Designing a nanobody against the sporulation protein YabP

The starting design is a 121-residue nanobody with no well-defined way of sitting on its target, the sporulation protein YabP from an unclassified Clostridium. Every structure and every verdict on binding here comes from computation, and none from experiment.

Target sequence: MVEERKQNNINVMQNVVLENREKLNVTGINDILSFDDQVVILSTDLGMLTIKGSELKINKLNIDESEVKIEGNISNIGYSQDTEEKKGENIFSKIFR

Starting nanobody: QVQLQESGGGLEQPGGSLRLSCATSGVDIGDSFVGWYRQAPGKQRELVATFLRSGSINYADFVEGRFTISRDNAKNTVYLQMNGLRPEDTAVYYCHALAKPPGDPDYYDYWGQGTQVTVSS

In silico complex, binder last:
Amino acid sequence: MVEERKQNNINVMQNVVLENREKLNVTGINDILSFDDQVVILSTDLGMLTIKGSELKINKLNIDESEVKIEGNISNIGYSQDTEEKKGENIFSKIFR
Amino acid sequence: QVQLQESGGGLEQPGGSLRLSCATSGVDIGDSFVGWYRQAPGKQRELVATFLRSGSINYADFVEGRFTISRDNAKNTVYLQMNGLRPEDTAVYYCHALAKPPGDPDYYDYWGQGTQVTVSS
């Protein structure tokens, strides 16, 4: 009996709601992979989600609810085009070859 | 109750070193985002370095390998070792945590009062 950790969230929905390019609410995230005042990178089941801007900050994070609230001047929001993450391969491997 | 208290700032020469400390209470730094921001006069507050919740470390690009963040979970203390100091590093340095207060499932921002770092020209 291999128990699969099954949350009650059978319909995990990712929403990205941007207000005035200043306030961003993202649901359906797994964690924050990197952040500073210019870039926030989120791990999600739909791929890596990169937020670019200036004066970026994380106002609120709820990992259990898979939600993050980001504020700042937001210039770009983009997904990775990779369809699968490969175990054991890191971002430096892709950058250097 | 969550508390963050910085120490270790001061005046230093270019190329010198300082070590900042942030004593924390009411927070599990091993399950939090804790680190350092700075604010120079007339500028916006900017990230210097932080632990992510995974334990990985994120450094701002301007650090350029000169600063090292570390922590001692048993002492609830986060450190910033600053080497190769430059006049542009002159700022108030703030300890920051994105952490859960006791009895709350959500993470919130907490800030220390700041410690001044001044690098002479």

Numbering runs sequentially along each chain rather than following an antibody scheme. Mutations are always in the nanobody, and each step is compared with the working design, the best one so far.

1. Q: With no settled contacts to go on, what happens with glutamine in place of Arg53 in CDR2 and, in CDR3, asparagine in place of Asp106, histidine in place of Tyr107 and glutamine in place of Asp109? A: The set is predicted to weaken binding. The nanobody sheds three charges but still has no reliable placement, so contacts cannot explain the result.

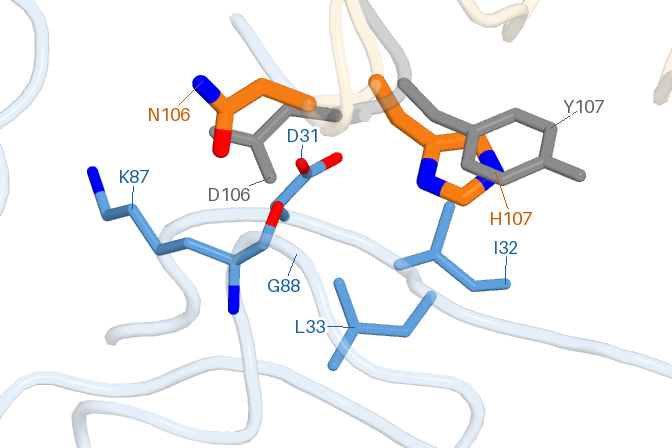
Histidine in place of Tyr107 and asparagine in place of Asp106 near target Asp31, Ile32 and Leu33, with the old binder laid onto the new pose; old side chains are gray, new ones orange and target residues blue. Only one of the repeated predictions is pictured each time, with dashes for its possible hydrogen bonds; the discussion ignores those that don't recur across predictions.

2. Q: What follows from alanine in place of Lys100, serine in place of Asp106, valine in place of Tyr107 and threonine in place of Asp109, all CDR3 positions without known partners? A: A predicted loss. These smaller, uncharged side chains leave the pose unresolved.

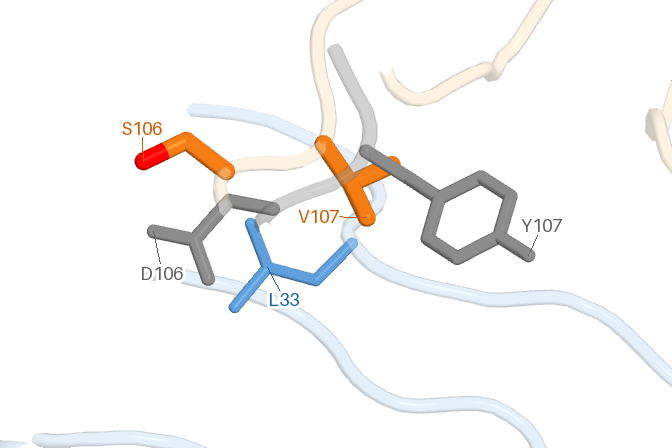
Serine in place of Asp106 and valine in place of Tyr107 near target Leu33, with the old binder laid onto the new pose.

3. Q: How does phenylalanine in place of Tyr107 fare alone? A: Removing just the hydroxyl is predicted to weaken binding. Neither ring has a dependable position on the target, so the cause is unclear.

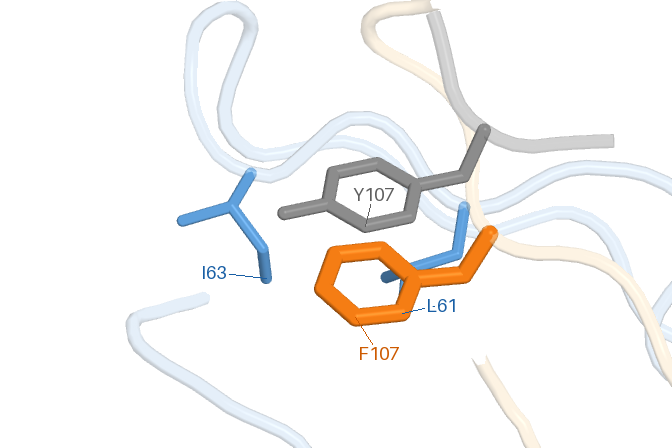
Phenylalanine in place of Tyr107, with target Leu61 and Ile63.

4. Q: What about glutamate in place of Asp106, methionine in place of Tyr107 and threonine in place of Asp109? A: The outcome is a predicted loss, again without a trustworthy pose. The starting design remains the working design.

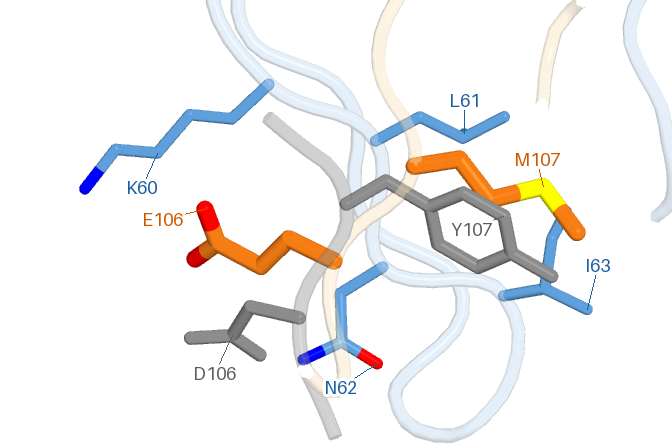
Glutamate in place of Asp106 and methionine in place of Tyr107, with target Lys60 through Ile63.

5. Q: Leu52 in CDR2 has no established partner. What does lysine in place of Leu52 do? A: This swap of a hydrophobic side chain for a charged one is predicted to weaken binding. The placement stays too uncertain to say why.

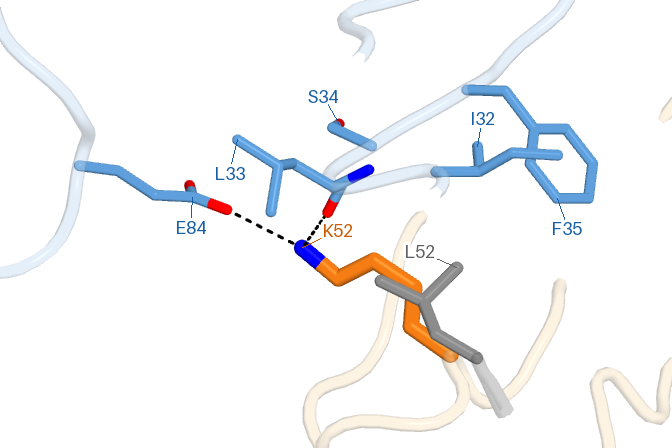
Lysine in place of Leu52, with target Ile32 through Phe35 and Glu84.

6. Q: Pro105 in CDR3 has no established partner. What does serine in place of Pro105 do? A: It is predicted to strengthen binding, and this becomes the working design. A defined pose appears, with Ser105 grazing target Asn62 and Asp64, and Tyr107 pairing its backbone with that of target Leu61. Proline restricts the backbone, so serine may free the loop to lie along this target strand.

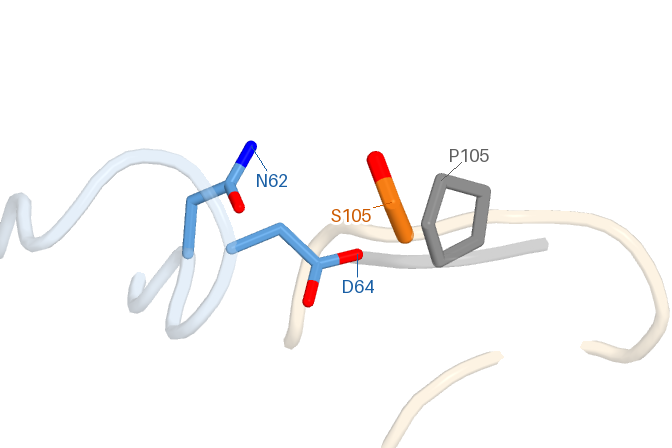
Serine in place of Pro105, with target Asn62 and Asp64.

7. Q: Leu52 now rests against target Leu33, Ser34 and Phe35. What does lysine in place of Leu52 do in this setting? A: The predicted loss is large, and the defined pose disappears. In this arrangement, a charged group is probably hard to accommodate against a largely hydrophobic patch.

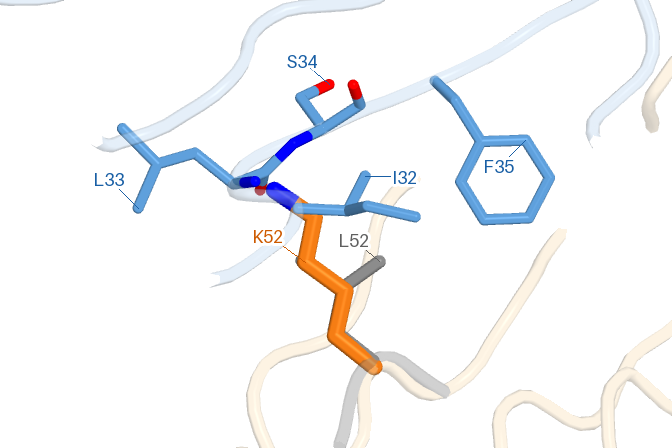
Lysine in place of Leu52, laid onto the earlier pose beside target Ile32 through Phe35.

8. Q: Arg53 forms a salt bridge with target Asp31 and leans on target Ile63. What is the effect of histidine in place of Arg53? A: It is predicted to weaken binding, and the placement becomes uncertain. Histidine is shorter and mostly neutral, so it probably cannot sustain the salt bridge.

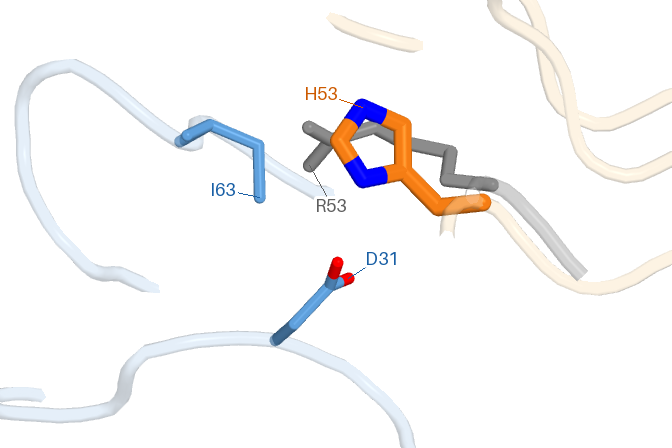
Histidine in place of Arg53, laid onto the earlier pose beside target Asp31 and Ile63.

9. Q: Leu52 covers target Leu33 through Phe35, Leu98 in CDR3 meets target Ile58, Tyr107 lies along target Leu61, and Asp109 brushes target Ile58 and Asn59. What comes of phenylalanine in place of both Leu52 and Leu98, arginine in place of Tyr107 and tyrosine in place of Asp109? A: A large predicted loss, with no reliable pose. The added rings may crowd the interface, but no single mutation can be blamed.

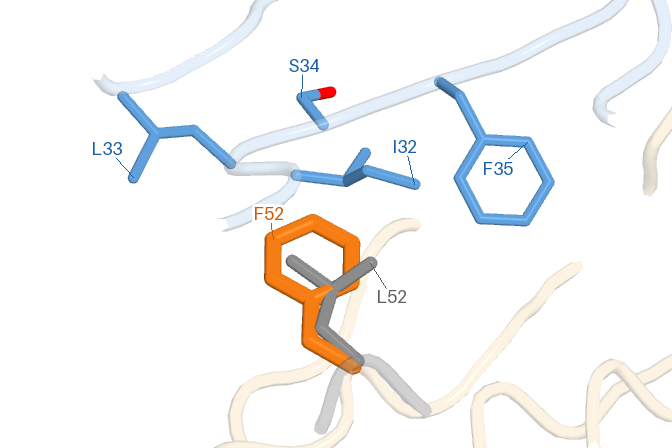
Phenylalanine in place of Leu52, laid onto the earlier pose beside target Ile32 through Phe35.

10. Q: Thr50 in CDR2 touches target Phe35, while Leu98 and Asp109 sit by target Ile58. How do valine in place of Thr50, phenylalanine in place of Leu98 and lysine in place of Asp109 fare? A: Together they are predicted to weaken binding, and the pose is unsettled. Lys109 might be repelled by target Lys57 and Lys60, though the other mutations could equally be responsible.

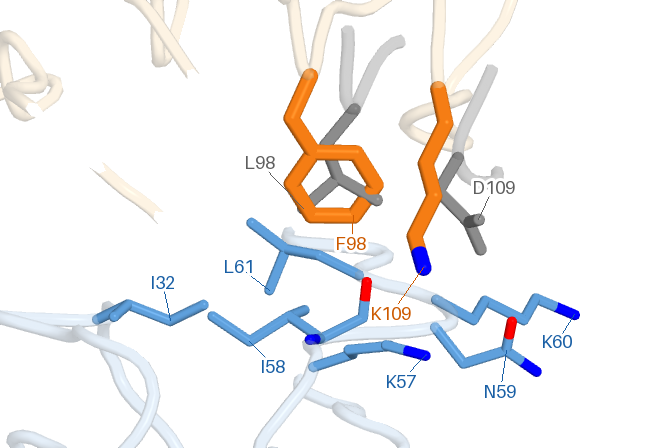
Phenylalanine in place of Leu98 and lysine in place of Asp109, with target Ile32 and Lys57 through Leu61.

11. Q: Tyr107 presses on target Leu61 and hydrogen-bonds to it backbone to backbone. What does phenylalanine in place of Tyr107 do now? A: It is predicted to weaken binding greatly, leaving no clear placement. The contacts do not explain this, since neither obviously needs the hydroxyl.

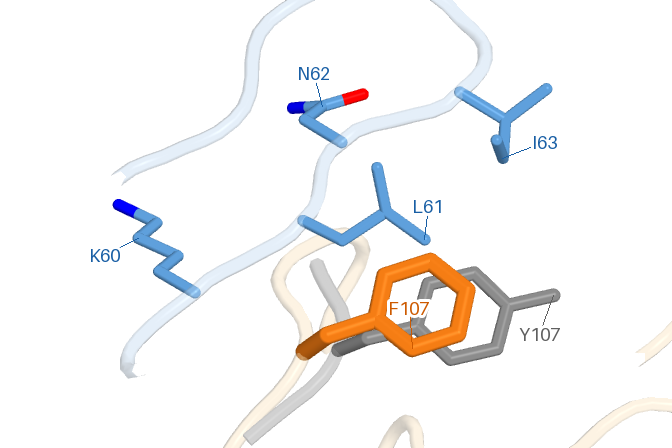
Phenylalanine in place of Tyr107, laid onto the earlier pose beside target Lys60 through Ile63.

12. Q: Asn58 in CDR2 hydrogen-bonds to target Ser34 and the backbone of target Phe35, while Leu52, Ser105 and Tyr107 sit as before. What results from phenylalanine in place of Leu52, aspartate in place of Asn58, asparagine in place of Ser105 and tryptophan in place of Tyr107? A: A large predicted loss follows, and the pose dissolves. Aspartate lacks asparagine's hydrogen-bond donor and the other three add bulk, but these possible causes cannot be separated.

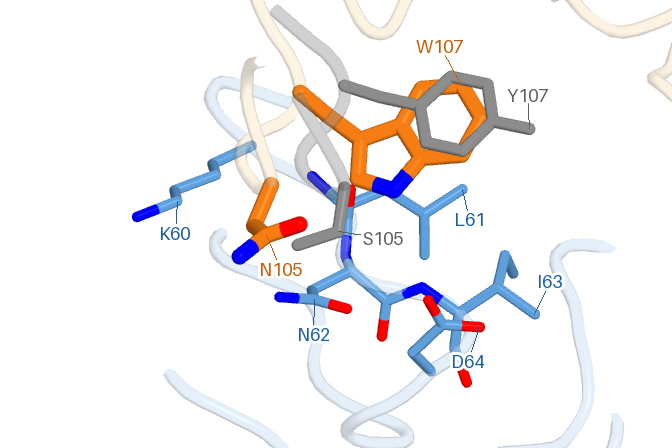
Tryptophan in place of Tyr107 and asparagine in place of Ser105, laid onto the earlier pose beside target Lys60 through Asp64.

13. Q: Ser32 in CDR1 has no steady partner, Asn58 bonds to target Ser34 and Phe35, Tyr107 pairs with target Leu61, and Asp109 skims target Ile58 and Asn59. What results from glycine in place of Ser32, glutamate in place of both Asn58 and Asp109, and phenylalanine in place of Tyr107? A: A large predicted gain makes this the working design. The pose shifts. Glu109 lies against target Phe35, Lys57 and Ile58 and hydrogen-bonds to the Ile58 backbone. Phe107 keeps its contacts with target Leu61 and adds target Ile63. Glu58 retains only the bond to target Ser34, and Gly32 has no lasting contact. Elsewhere, nanobody Phe33 moves from target Leu61 to Ser34, nanobody His96 meets target Phe35, Ser105 bonds to target Asn62, and Leu52 leaves target Ser34 and Phe35. Glutamate's longer reach at 109 plausibly helps, but the credit belongs to the combination, especially as Phe107 alone was a predicted loss.

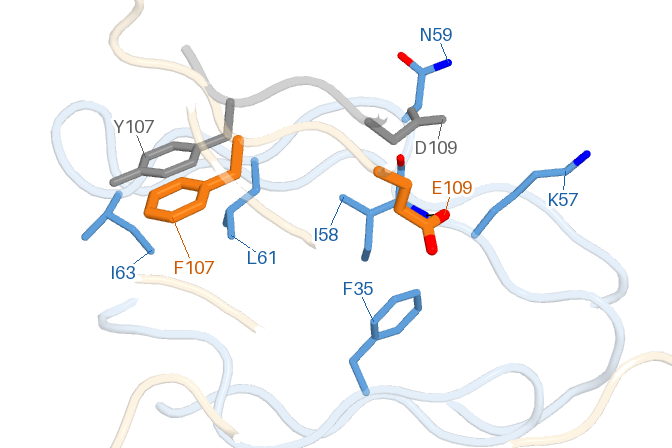
Phenylalanine in place of Tyr107 and glutamate in place of Asp109, with target Phe35, Lys57, Ile58, Asn59, Leu61 and Ile63.

14. Q: Arg53 pairs with target Asp31, Leu98 and Glu109 both meet target Phe35 and Ile58, and Phe107 covers target Leu61 and Ile63. What happens with histidine in place of Arg53, serine in place of both Leu98 and Phe107, and glycine in place of Glu109? A: The set is predicted to weaken binding sharply, and no dependable pose remains. Losing a salt bridge and much of the hydrophobic contact at once is the likely reason.

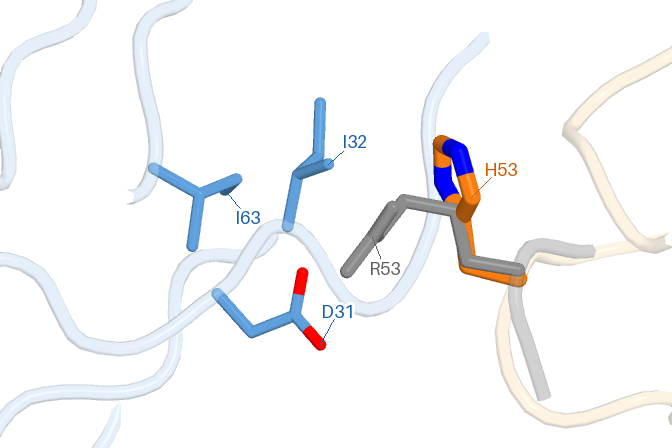
Histidine in place of Arg53, laid onto the earlier pose beside target Asp31, Ile32 and Ile63.

15. Q: The nanobody's own Asp31, in CDR1, has no consistent contact with the target. What does glycine in place of Asp31 do? A: It is predicted to strengthen binding and is carried forward. Gly31 has no steady partner either, so any benefit is presumably indirect, perhaps through loop flexibility or the removal of a charge.

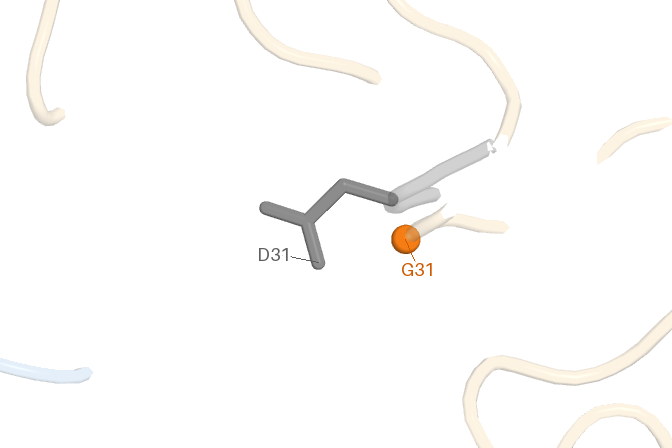
Glycine in place of the nanobody's Asp31, with no target residue close enough to draw.

16. Q: Asp28 in CDR1 also has no consistent contact. What does threonine in place of Asp28 do? A: Predicted binding is about the same, so the working design stands. Thr28 finds no partner, and nanobody Leu47 slips off target Asp36 at no evident net cost. Removing an acid from CDR1 is therefore no general recipe.

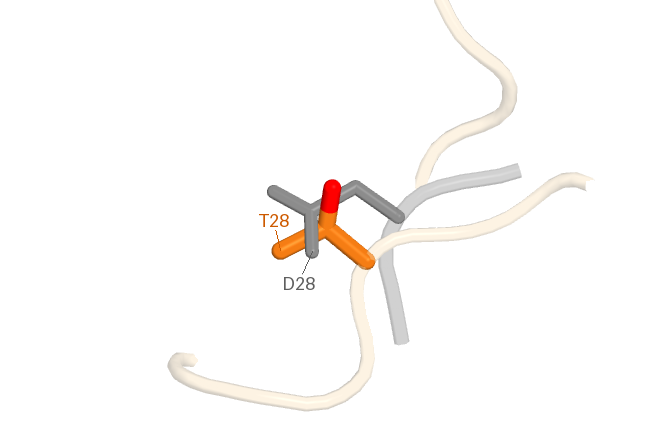
Threonine in place of Asp28, with no target residue close enough to draw.

17. Q: Asp106 hydrogen-bonds to target Asn62, both it and Tyr108 rest on target Lys60, and Phe107 covers target Leu61 and Ile63. What comes of tyrosine in place of both Asp106 and Phe107, with leucine in place of Tyr108? A: Predicted binding is essentially unchanged, and the mutations are not kept. Tyr106 lies on target Lys60 and Asn62 without the hydrogen bond, Tyr107 matches phenylalanine's contacts, and Leu108 still meets target Lys60. Nanobody Glu58 also picks up target Phe92. This stretch seems tolerant while its backbone pairing and packing survive.

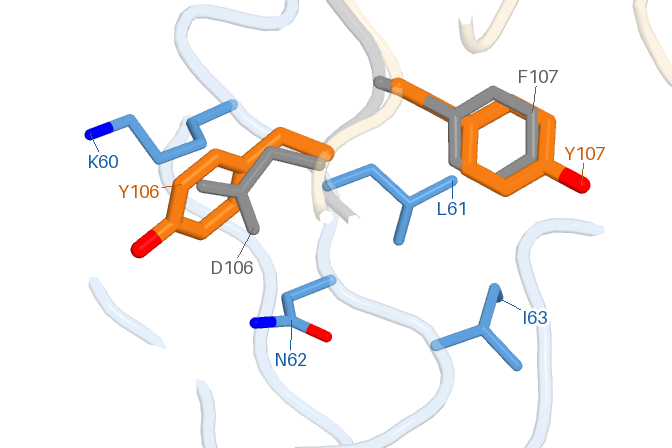
Tyrosine in place of both Phe107 and Asp106, with target Lys60 through Ile63.

18. Q: Gly30 in CDR1 and Asp104 in CDR3 have no steady partners, and Leu52 now rests on target Phe92. What follows from glutamate in place of Gly30, lysine in place of Leu52 and serine in place of Asp104? A: A predicted gain, and all three are kept. Lys52 only grazes target Leu33, while Glu30 and Ser104 make no lasting contact, so the contacts do not explain it. Lysine may be tolerated now because the shift in step 13 took position 52 away from target Ser34 and Phe35.

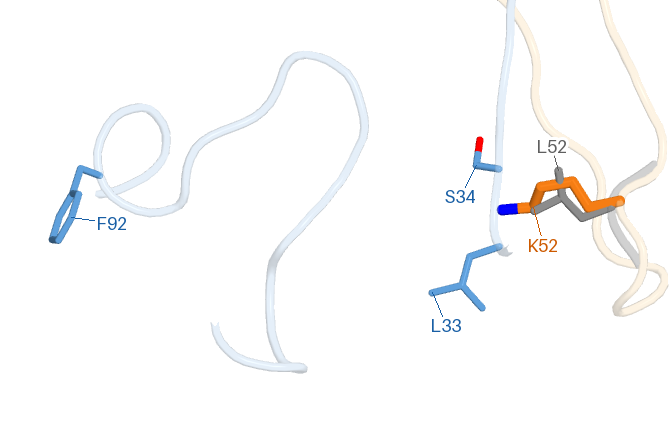
Lysine in place of Leu52, with target Leu33, Ser34 and Phe92.

The best design overall comes from step 18. It has a confidently modelled interface and a large predicted gain over the start, combining Glu30, Gly31, Gly32, Lys52, Glu58, Ser104, Ser105, Phe107 and Glu109.

Final nanobody: QVQLQESGGGLEQPGGSLRLSCATSGVDIEGGFVGWYRQAPGKQRELVATFKRSGSIEYADFVEGRFTISRDNAKNTVYLQMNGLRPEDTAVYYCHALAKPPGSSDFYEYWGQGTQVTVSS

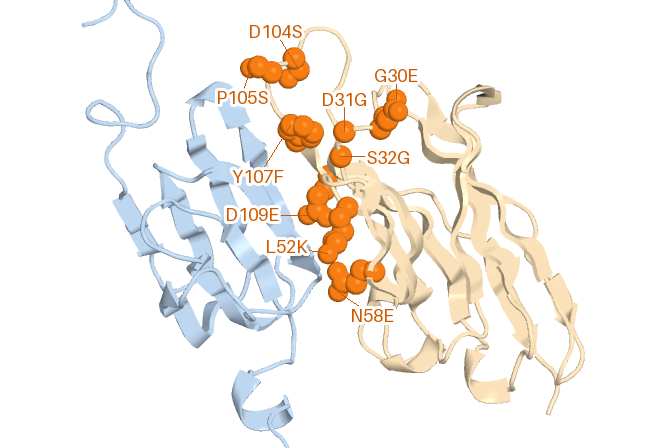
The final complex, with the target pale blue, the nanobody pale orange and side chains that differ from the start as orange spheres.

What does YabP want from a binder? The predictions favor a CDR3 that lies along the target strand from Lys57 to Asn62. On the nanobody, that means serine rather than proline at 105, bonding to target Asn62, and an aromatic residue at 107, pairing with the target Leu61 backbone and covering Leu61 and Ile63. Either phenylalanine or tyrosine appears to serve in the later pose. Positions 106 and 108 flank target Lys60 and allow some variety. Leu98 and the long side chain of Glu109 cover target Phe35 and Ile58, with His96 also meeting Phe35, although none of these three is tested alone.

Along the target's other contact stretch, the predictions favor a long positive side chain, Arg53, opposite target Asp31. The modelled interface also has nanobody Glu58 bonding to target Ser34 and nanobody Phe33 against target Ser34 and Phe35. In the framework, Tyr37 rests on target Asp36 and Arg45 forms a salt bridge with target Asp37. Glycine at nanobody position 31 is favored despite having no steady contact.

The predictions argue against histidine at 53, and against lysine at 52 while that position faces the target's hydrophobic patch. With less certainty, since the mutations come in groups, they also disfavor shrinking 98, 107 and 109 together or adding bulky rings at 52 and 98. Each preference depends on the pose, so a mutation that is a predicted loss in one arrangement can be part of a predicted gain in another.